Shaping an antibody against the toxin HicA

A lone tryptophan on a strand stands out in a site built largely from helical residues, many of them charged. The site belongs to the toxin HicA from Actinomycetes, and the sequence used here may be just one domain of that protein.

Target sequence: MVKPMKYRKLVGLLREAGFTPTQGKGDHEKWRNGTTWTIITQTTECSPKVVKDALDAIERSKQQ

The binder is an antibody Fv, with VH and VL each numbered sequentially along the chain.

Starting design: VH: EVQLVESGGGLVQPGGSLRLSCAASGFTLSYIDMHWVRQAPGKGLEWVAYILDKYDLKYYADSVKGRFTISADTSKNTAYLQMNSLRAEDTAVYYCAREDKRLSSSGGSSHAFAYWGQGTLVTVSS VL: DIQMTQSPSSLSASVGDRVTITCRASQSISNELAWYQQKPGKAPKLLIYSASSLQSGVPSRFSGSRSGTDFTLTISSLQPEDFATYYCQQDDSFPFTFGQGTKVEIK

Structure prediction before any mutation:
């Protein structure tokens, strides 16, 4: 089952996990917590890969 | 050391079902993520499915969508592939594979498959 | 889906030869490409990740490079244990598709 995620929901998870954003190139945003970072796109629904990368970053940040 | 062991392969008739297991050991994880990759006899590799269990995130290749279901049991460090409505073209060795999150890439981590099981053979034949 | 076109499909080479295998992506995948080696009856083994990074335990005669959407695996001096089939795989977007493979055979 493919499970895309709304940008607003993903951003909420990143903020809850202590990530803060900076503007990247174009529609890309870089979100950082300490030495952990991920890049997401400013779109209504984030692609499965973007979602996977962001959730993996959240889990990595818990290990730092 | 990290090990992945597949089981559950065998001979089944077209339209039948099988459930594959992939048991993981040798690493300490708070969640399971796992890929399935298959290889038909004498053919190349085909990615089949992925699960990130903690967030109930599942992806499938179009060739198996609606017929195969990936799942996991974190308490057993085990992922499963439920294969239904099997066809002759599903005949393959099925591998489970896992990323090493420590490998770097431009997006943070590489998703290359650093760990593979030995494979389990599924034969779909009349 | 991103198609990965691998060439050649097979090649014959002698020990000591320099071997080059090419993989082309149907769209930009940045550096999100891996190379695997597979011997008969065995699971694939990761050689290169992120286009050019050498996996731990892999001999330095293996290298990877990128030019745009063209990726190359090079074996600088082929050894007897390198006769195998090689696959590229993109890990930029689902589904994580493989090339069709290149069989390297002894001449």
């Amino acid at each position: 089952m493919v499970k895309p995620m709304k940008y607003r929901k993903l951003v909420g998870l990143l903020r809850e996990a202590g990530f803060t954003p900076t503007q990247g190139k174009g529609d890309h945003e870089k979100w950082r917590n300490g030495t952990t970072w991920t890049i997401i796109t400013q779109t209504t629904e984030c692609s499965p890969k973007v979602v996977k990368d962001a959730l993996d970053a959240i889990e990595r940040s818990k290990q730092q | 050391e990290v090990q992945l062991v597949e089981s559950g392969g065998g001979l089944v008739q077209p339209g039948g079902s099988l459930r594959l297991s992939c048991a993981a050991s040798g690493f300490t994880l708070s969640y399971i993520d796992m890929h399935w990759v298959r290889q038909a006899p004498g053919k190349g590799l085909e990615w089949v499915a992925y699960i990130l269990d903690k967030y109930d995130l599942k992806y499938y290749a179009d060739s198996v969508k609606g017929r195969f279901t990936i799942s996991a049991d974190t308490s057993k460090n085990t992922a499963y592939l439920q294969m239904n409505s099997l066809r002759a073209e599903d005949t393959a060795v099925y591998y489970c594979a896992r990323e090493d999150k420590r490998l770097s890439s431009s997006g943070g981590s590489s998703h290359a498959f650093a760990y593979w099981g030995q494979g389990t053979l599924v034969t779909v034949s009349s | 889906d991103i198609q990965m076109t691998q060439s050649p499909s097979s090649l014959s080479a002698s020990v000591g030869d320099r071997v080059t295998i090419t993989c082309r992506a149907s769209q930009s995948i940045s550096n999100e490409l891996a190379w695997y080696q597979q011997k008969p009856g065995k699971a694939p083994k990761l050689l290169i990740y992120s286009a050019s990074s050498l996996q731990s335990g892999v001999p330095s005669r293996f290298s990877g490079s990128r030019s745009g959407t063209d990726f190359t695996l090079t074996i600088s001096s082929l050894q007897p244990e390198d006769f195998a089939t090689y696959y590229c795989q993109q890990d930029d977007s689902f589904p994580f598709t493989f090339g069709q493979g290149t069989k390297v055979e002894i001449k």

Every structure and binding effect here comes from computation, with nothing measured. Each trial makes one swap in the current lead, the best design so far. At first that is the starting design, which has no reliably modelled position on the target.

What happens with F94L in the third binding loop of VL, CDR-L3? Computed binding goes down. Leucine keeps the position hydrophobic but gives up the aromatic ring. Neither version docks with confidence, so no particular contact can be blamed.

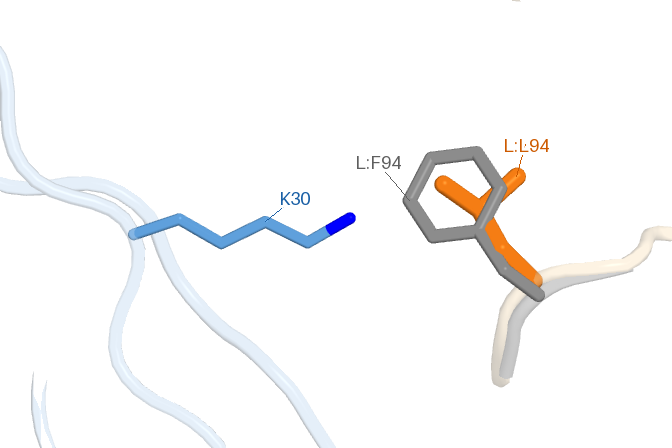
VL F94L near target Lys30, with the old binder laid onto the new pose; close-ups show the old side chain in gray, the new one in orange and target residues in blue. These views use one predicted model apiece and draw its polar contacts as dashes; only those that persist from model to model count as bonds in the text.

How does D92G fare in the same VL loop? Predicted affinity stays about level. The swap removes a negative side chain, and the glycine only grazes target Lys49. With no dependable earlier pose to compare, that says little, and Asp92 stays.

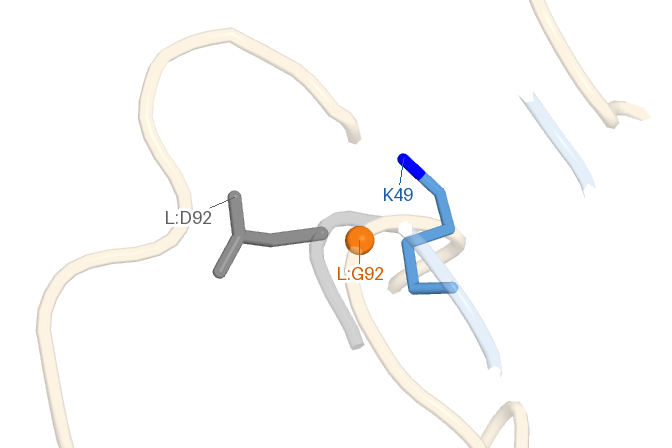
VL D92G with target Lys49.

What does F94M do in VL? The variant underperforms in silico. Methionine offers a flexible hydrophobic chain in place of a flat ring, but placement on the target remains uncertain, leaving the decline unexplained.

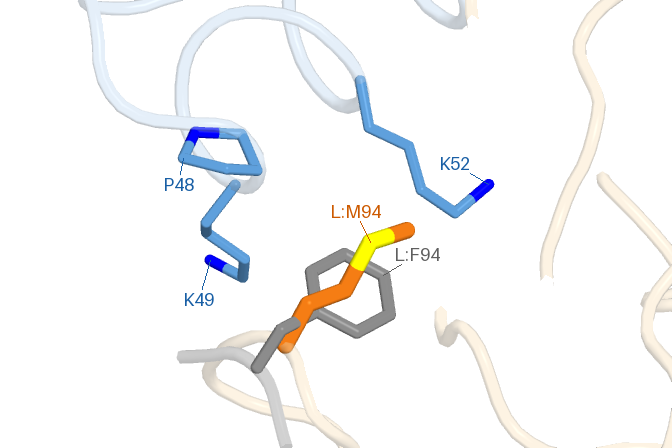
VL F94M with target Pro48, Lys49 and Lys52.

How does the design respond to K101T in CDR-H3 of VH? It becomes a poorer predicted binder. A long, positive side chain gives way to a short, neutral one. The charge may matter, though neither design has a pose firm enough to show why.

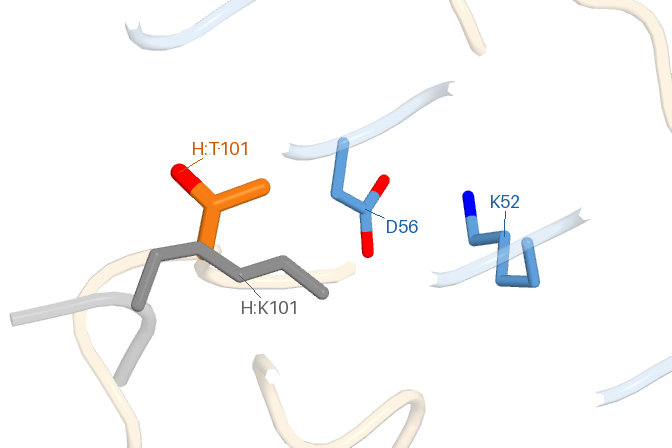
VH K101T with target Lys52 and Asp56.

What comes of K58I in CDR-H2 of VH? Computed binding is essentially unchanged. Trading this lysine for a branched hydrophobic residue leaves the docking as unsettled as before, and the swap is not kept.

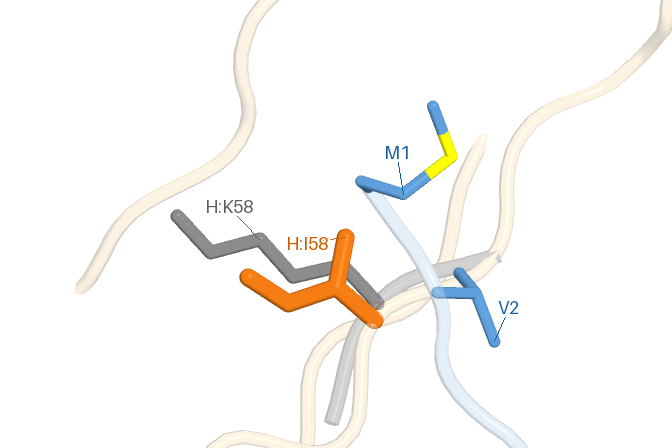
VH K58I with target Met1 and Val2.

What about Y31G in CDR-H1 of VH? The variant performs about as well as the current lead in silico. A whole aromatic side chain disappears, but with neither design placed reliably, its role cannot be judged. Tyr31 remains.

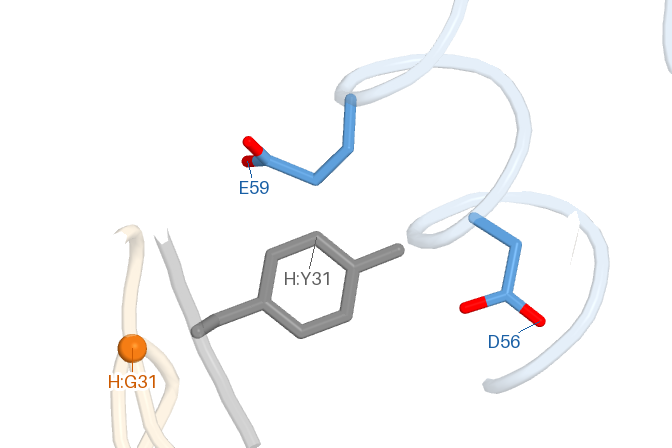
VH Y31G with target Asp56 and Glu59.

Where does F94Q in VL take the design? Predicted affinity decreases. A polar amide now joins leucine and methionine in falling short of phenylalanine. This suggests that the ring is useful, although there are still no trustworthy contacts to confirm it.

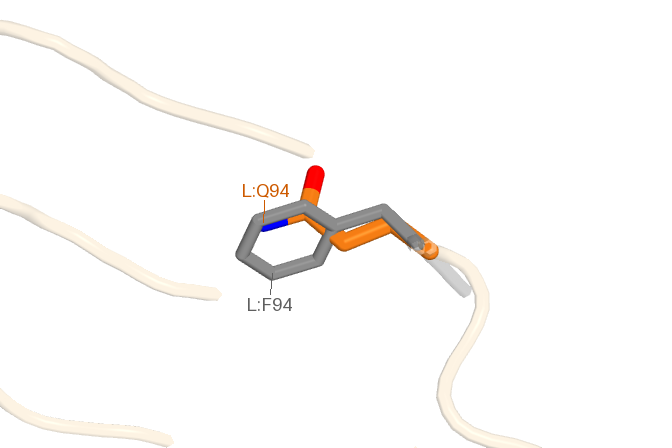
VL F94Q, with the old binder laid onto the new pose and no target residue near enough to draw.

What is the effect of Y55F in CDR-H2 of VH? The result is a poorer predicted binder. Only the tyrosine hydroxyl is removed, which points to a role for that group, but the uncertain poses cannot identify its partner.

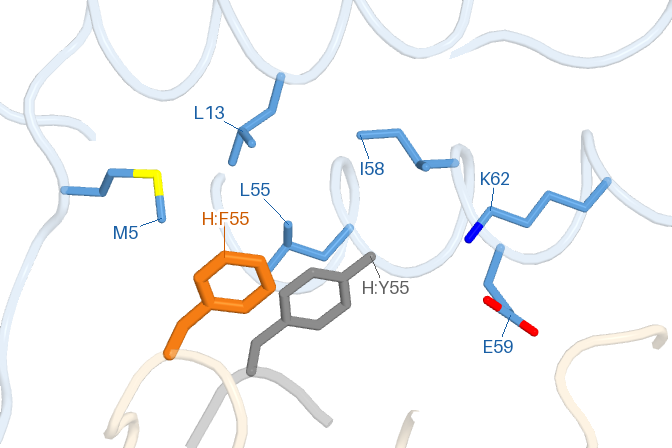
VH Y55F with target Met5, Leu13, Leu55, Ile58, Glu59 and Lys62.

How does Y59L, further along that VH loop, compare? It outperforms the starting design in silico and becomes the current lead. Where the tyrosine version had no settled pose, Leu59 now rests against target Val2 and Pro48. These nonpolar residues bring the start of the target chain together with a helix, and a compact leucine plausibly fits them better than a larger ring tipped with a hydroxyl.

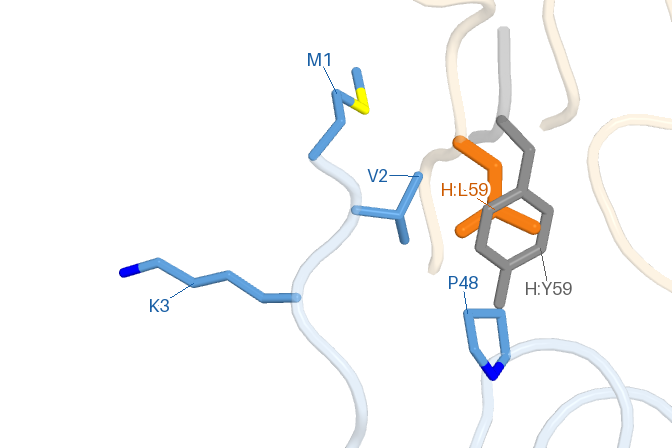
VH Y59L with target Met1, Val2, Lys3 and Pro48.

With Leu59 in place, what does K101S do in VH? Computed binding goes down sharply. In the current lead, Lys101 forms a salt bridge with target Asp56, despite lying near the like charge of target Lys52. Serine has neither the charge nor the reach, and the complex loses its defined pose. Together with the threonine result, this suggests that the bridge is worth more than the nearby repulsion costs.

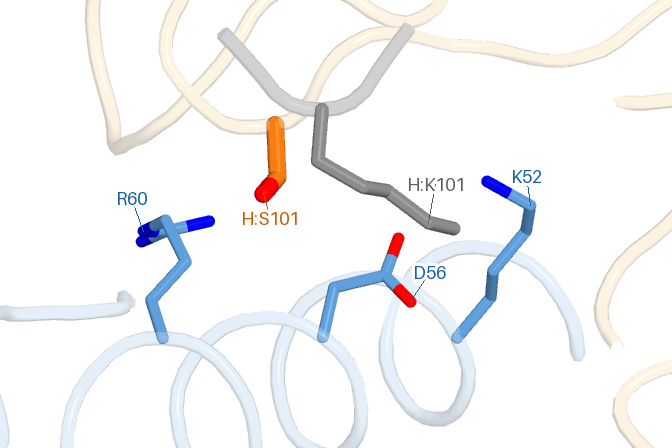
VH K101S with target Lys52, Asp56 and Arg60.

What follows from H111M in CDR-H3 of VH? The variant is a far poorer predicted binder. His111 lies against target Lys49 and Lys52 and hydrogen-bonds to Lys52 and Asp53. With methionine, the binder can no longer be placed confidently. A hydrophobic side chain is probably ill suited to such a charged patch.

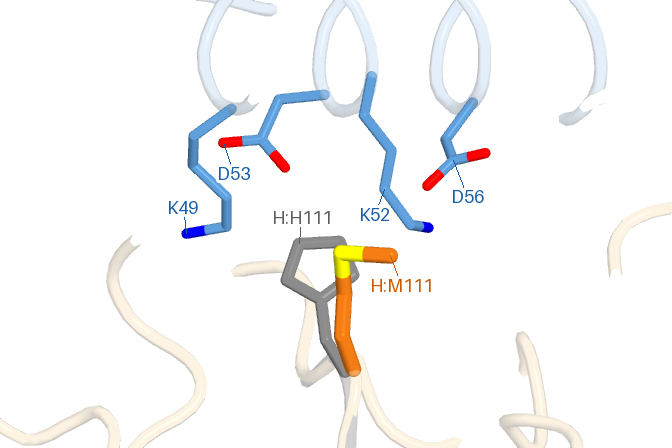
VH H111M, with the variant laid onto the earlier design's pose, beside target Lys49, Lys52, Asp53 and Asp56.

How does VH Y55F behave in the current lead? Predicted affinity decreases steeply. Tyr55 presses against target Leu55 and Glu59 and makes a hydrogen bond to Glu59. Phenylalanine retains the ring but lacks the hydroxyl, and no reliable pose survives. The lost hydrogen bond is the likely cause, and the earlier decline with this swap fits that reading.

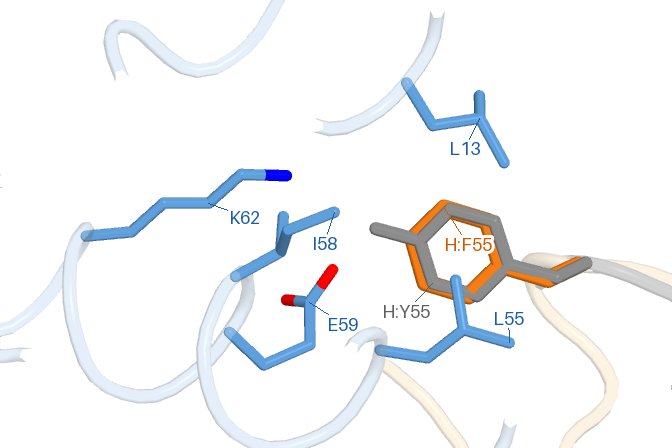
VH Y55F, with the variant laid onto the earlier design's pose, beside target Leu13, Leu55, Ile58, Glu59 and Lys62.

And how does VL F94L behave in this background? It underperforms in silico by a wide margin. Phe94 nestles against target Pro48, Lys49 and Lys52, whereas the leucine variant has no secure docking position. A broad ring can cover both a proline and the hydrocarbon stems of lysines, which may be why leucine, methionine and glutamine all fall short here.

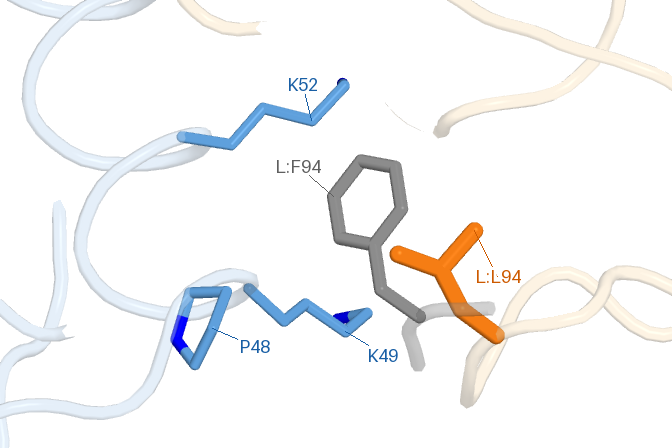
VL F94L with target Pro48, Lys49 and Lys52.

What does G107S bring to CDR-H3 of VH? Computed binding hardly moves. Gly107 just brushes target Trp37, and serine adds equally faint contacts with target Lys49 and Asp53. Elsewhere, VH Tyr50 gains a hydrogen bond to target Lys52. These additions yield no clear predicted benefit, so the glycine stays.

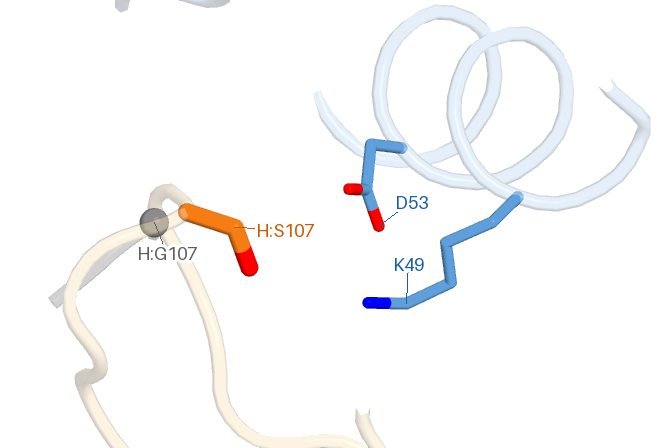
VH G107S with target Lys49 and Asp53.

How does S104N turn out in the same VH loop? Predicted affinity increases, and this variant takes over as the current lead. Ser104 has no consistent contact with the target, while Asn104 leans on target Arg60. The longer polar side chain seems to extend the interface along the helix, even though VH Tyr60 loses its packing against target Met1.

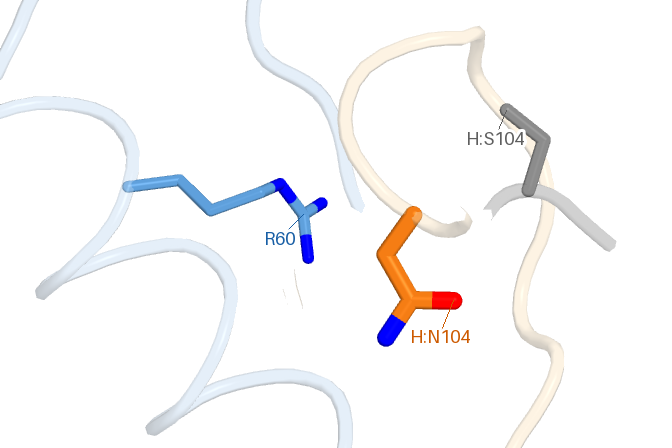
VH S104N with target Arg60.

What happens with H111R in VH? The variant is about as good a predicted binder as the current lead. Arginine keeps no lasting contact with the target, so the histidine's packing and its hydrogen bonds to target Lys52 and Asp53 are gone. VL Asp92 also loses a backbone hydrogen bond to target Lys49. The contacts do not explain why these losses cost so little, but they suggest that histidine is not essential. The swap is not adopted.

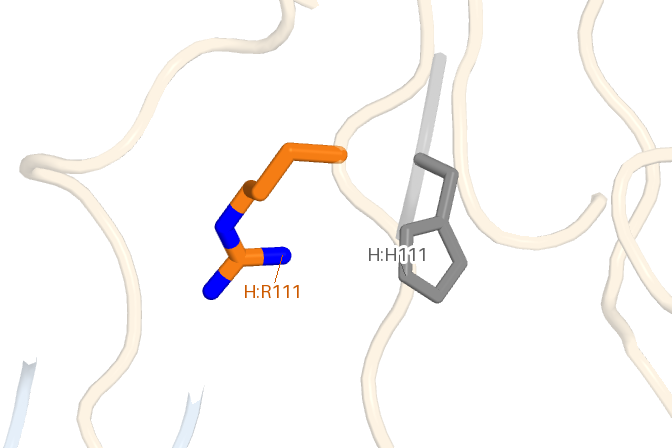
VH H111R, with the old binder laid onto the new pose and no target residue near enough to draw.

What does H111S do at that VH position? Computed binding goes up markedly, and the swap is carried forward. Ser111 keeps a hydrogen bond to target Lys52 but gives up the histidine's packing and its bond to Asp53. Around target Lys49, the backbone hydrogen bond from VL Asp92 is lost, while VH Ser109 gains one and VL Glu32 forms a salt bridge.

One interpretation is that a small polar residue satisfies Lys52 while leaving room for the loops to close around Lys49. Arginine is polar but bulky, and methionine, tried in an earlier lead, is neither small nor polar.

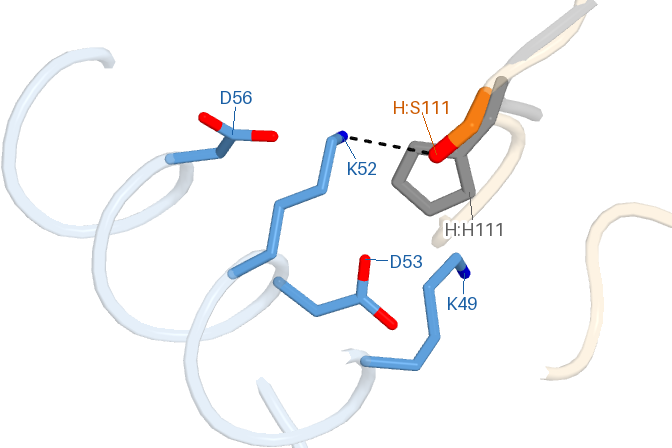
VH H111S with target Lys49, Lys52, Asp53 and Asp56.

The best design overall carries three VH swaps, Y59L, S104N and H111S, with VL unchanged. It is a far better predicted binder than the starting design, although confidence in its modelled interface is only moderate.

Final design: VH: EVQLVESGGGLVQPGGSLRLSCAASGFTLSYIDMHWVRQAPGKGLEWVAYILDKYDLKLYADSVKGRFTISADTSKNTAYLQMNSLRAEDTAVYYCAREDKRLNSSGGSSSAFAYWGQGTLVTVSS VL: DIQMTQSPSSLSASVGDRVTITCRASQSISNELAWYQQKPGKAPKLLIYSASSLQSGVPSRFSGSRSGTDFTLTISSLQPEDFATYYCQQDDSFPFTFGQGTKVEIK

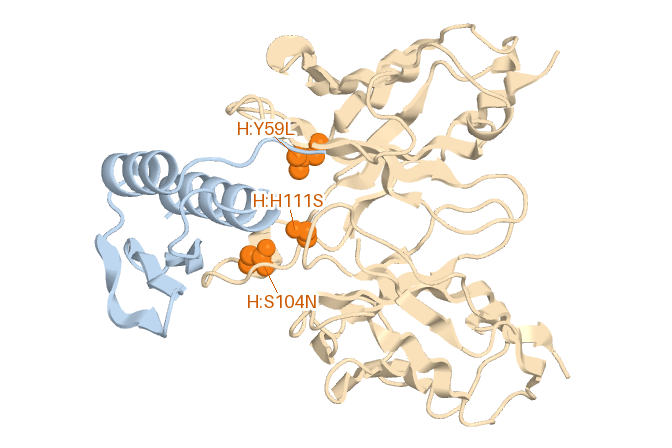
The final complex, with the target in pale blue, the binder in pale orange and side chains that differ from the start as orange spheres.

The predictions favor a binder that follows the target's charged helical face and surrounds Lys49 and Lys52. Target Lys49 takes a salt bridge from VL Glu32, backbone hydrogen bonds involving VH Ser109 and VL Asp91, and packing from VL Phe94 and Phe96. Target Lys52 pairs with VH Glu99 and Ser111, with VH Tyr50 and Leu57 alongside. Of these binder positions, only VL 94 and VH 111 were varied, and they favor an aromatic ring and a small polar side chain, respectively.

Further along the helix, the predictions favor a long positive side chain at VH 101 for target Asp56, tyrosine at VH 55 for target Leu55 and Glu59, and asparagine over serine at VH 104 for target Arg60. At the other end of the site, the nonpolar patch of target Val2 and Pro48 favors leucine over tyrosine at VH 59.

The changes to avoid, on these predictions, are replacing the ring of VL Phe94, removing the hydroxyl of VH Tyr55, trading VH Lys101 for a short neutral residue, and placing methionine at VH 111.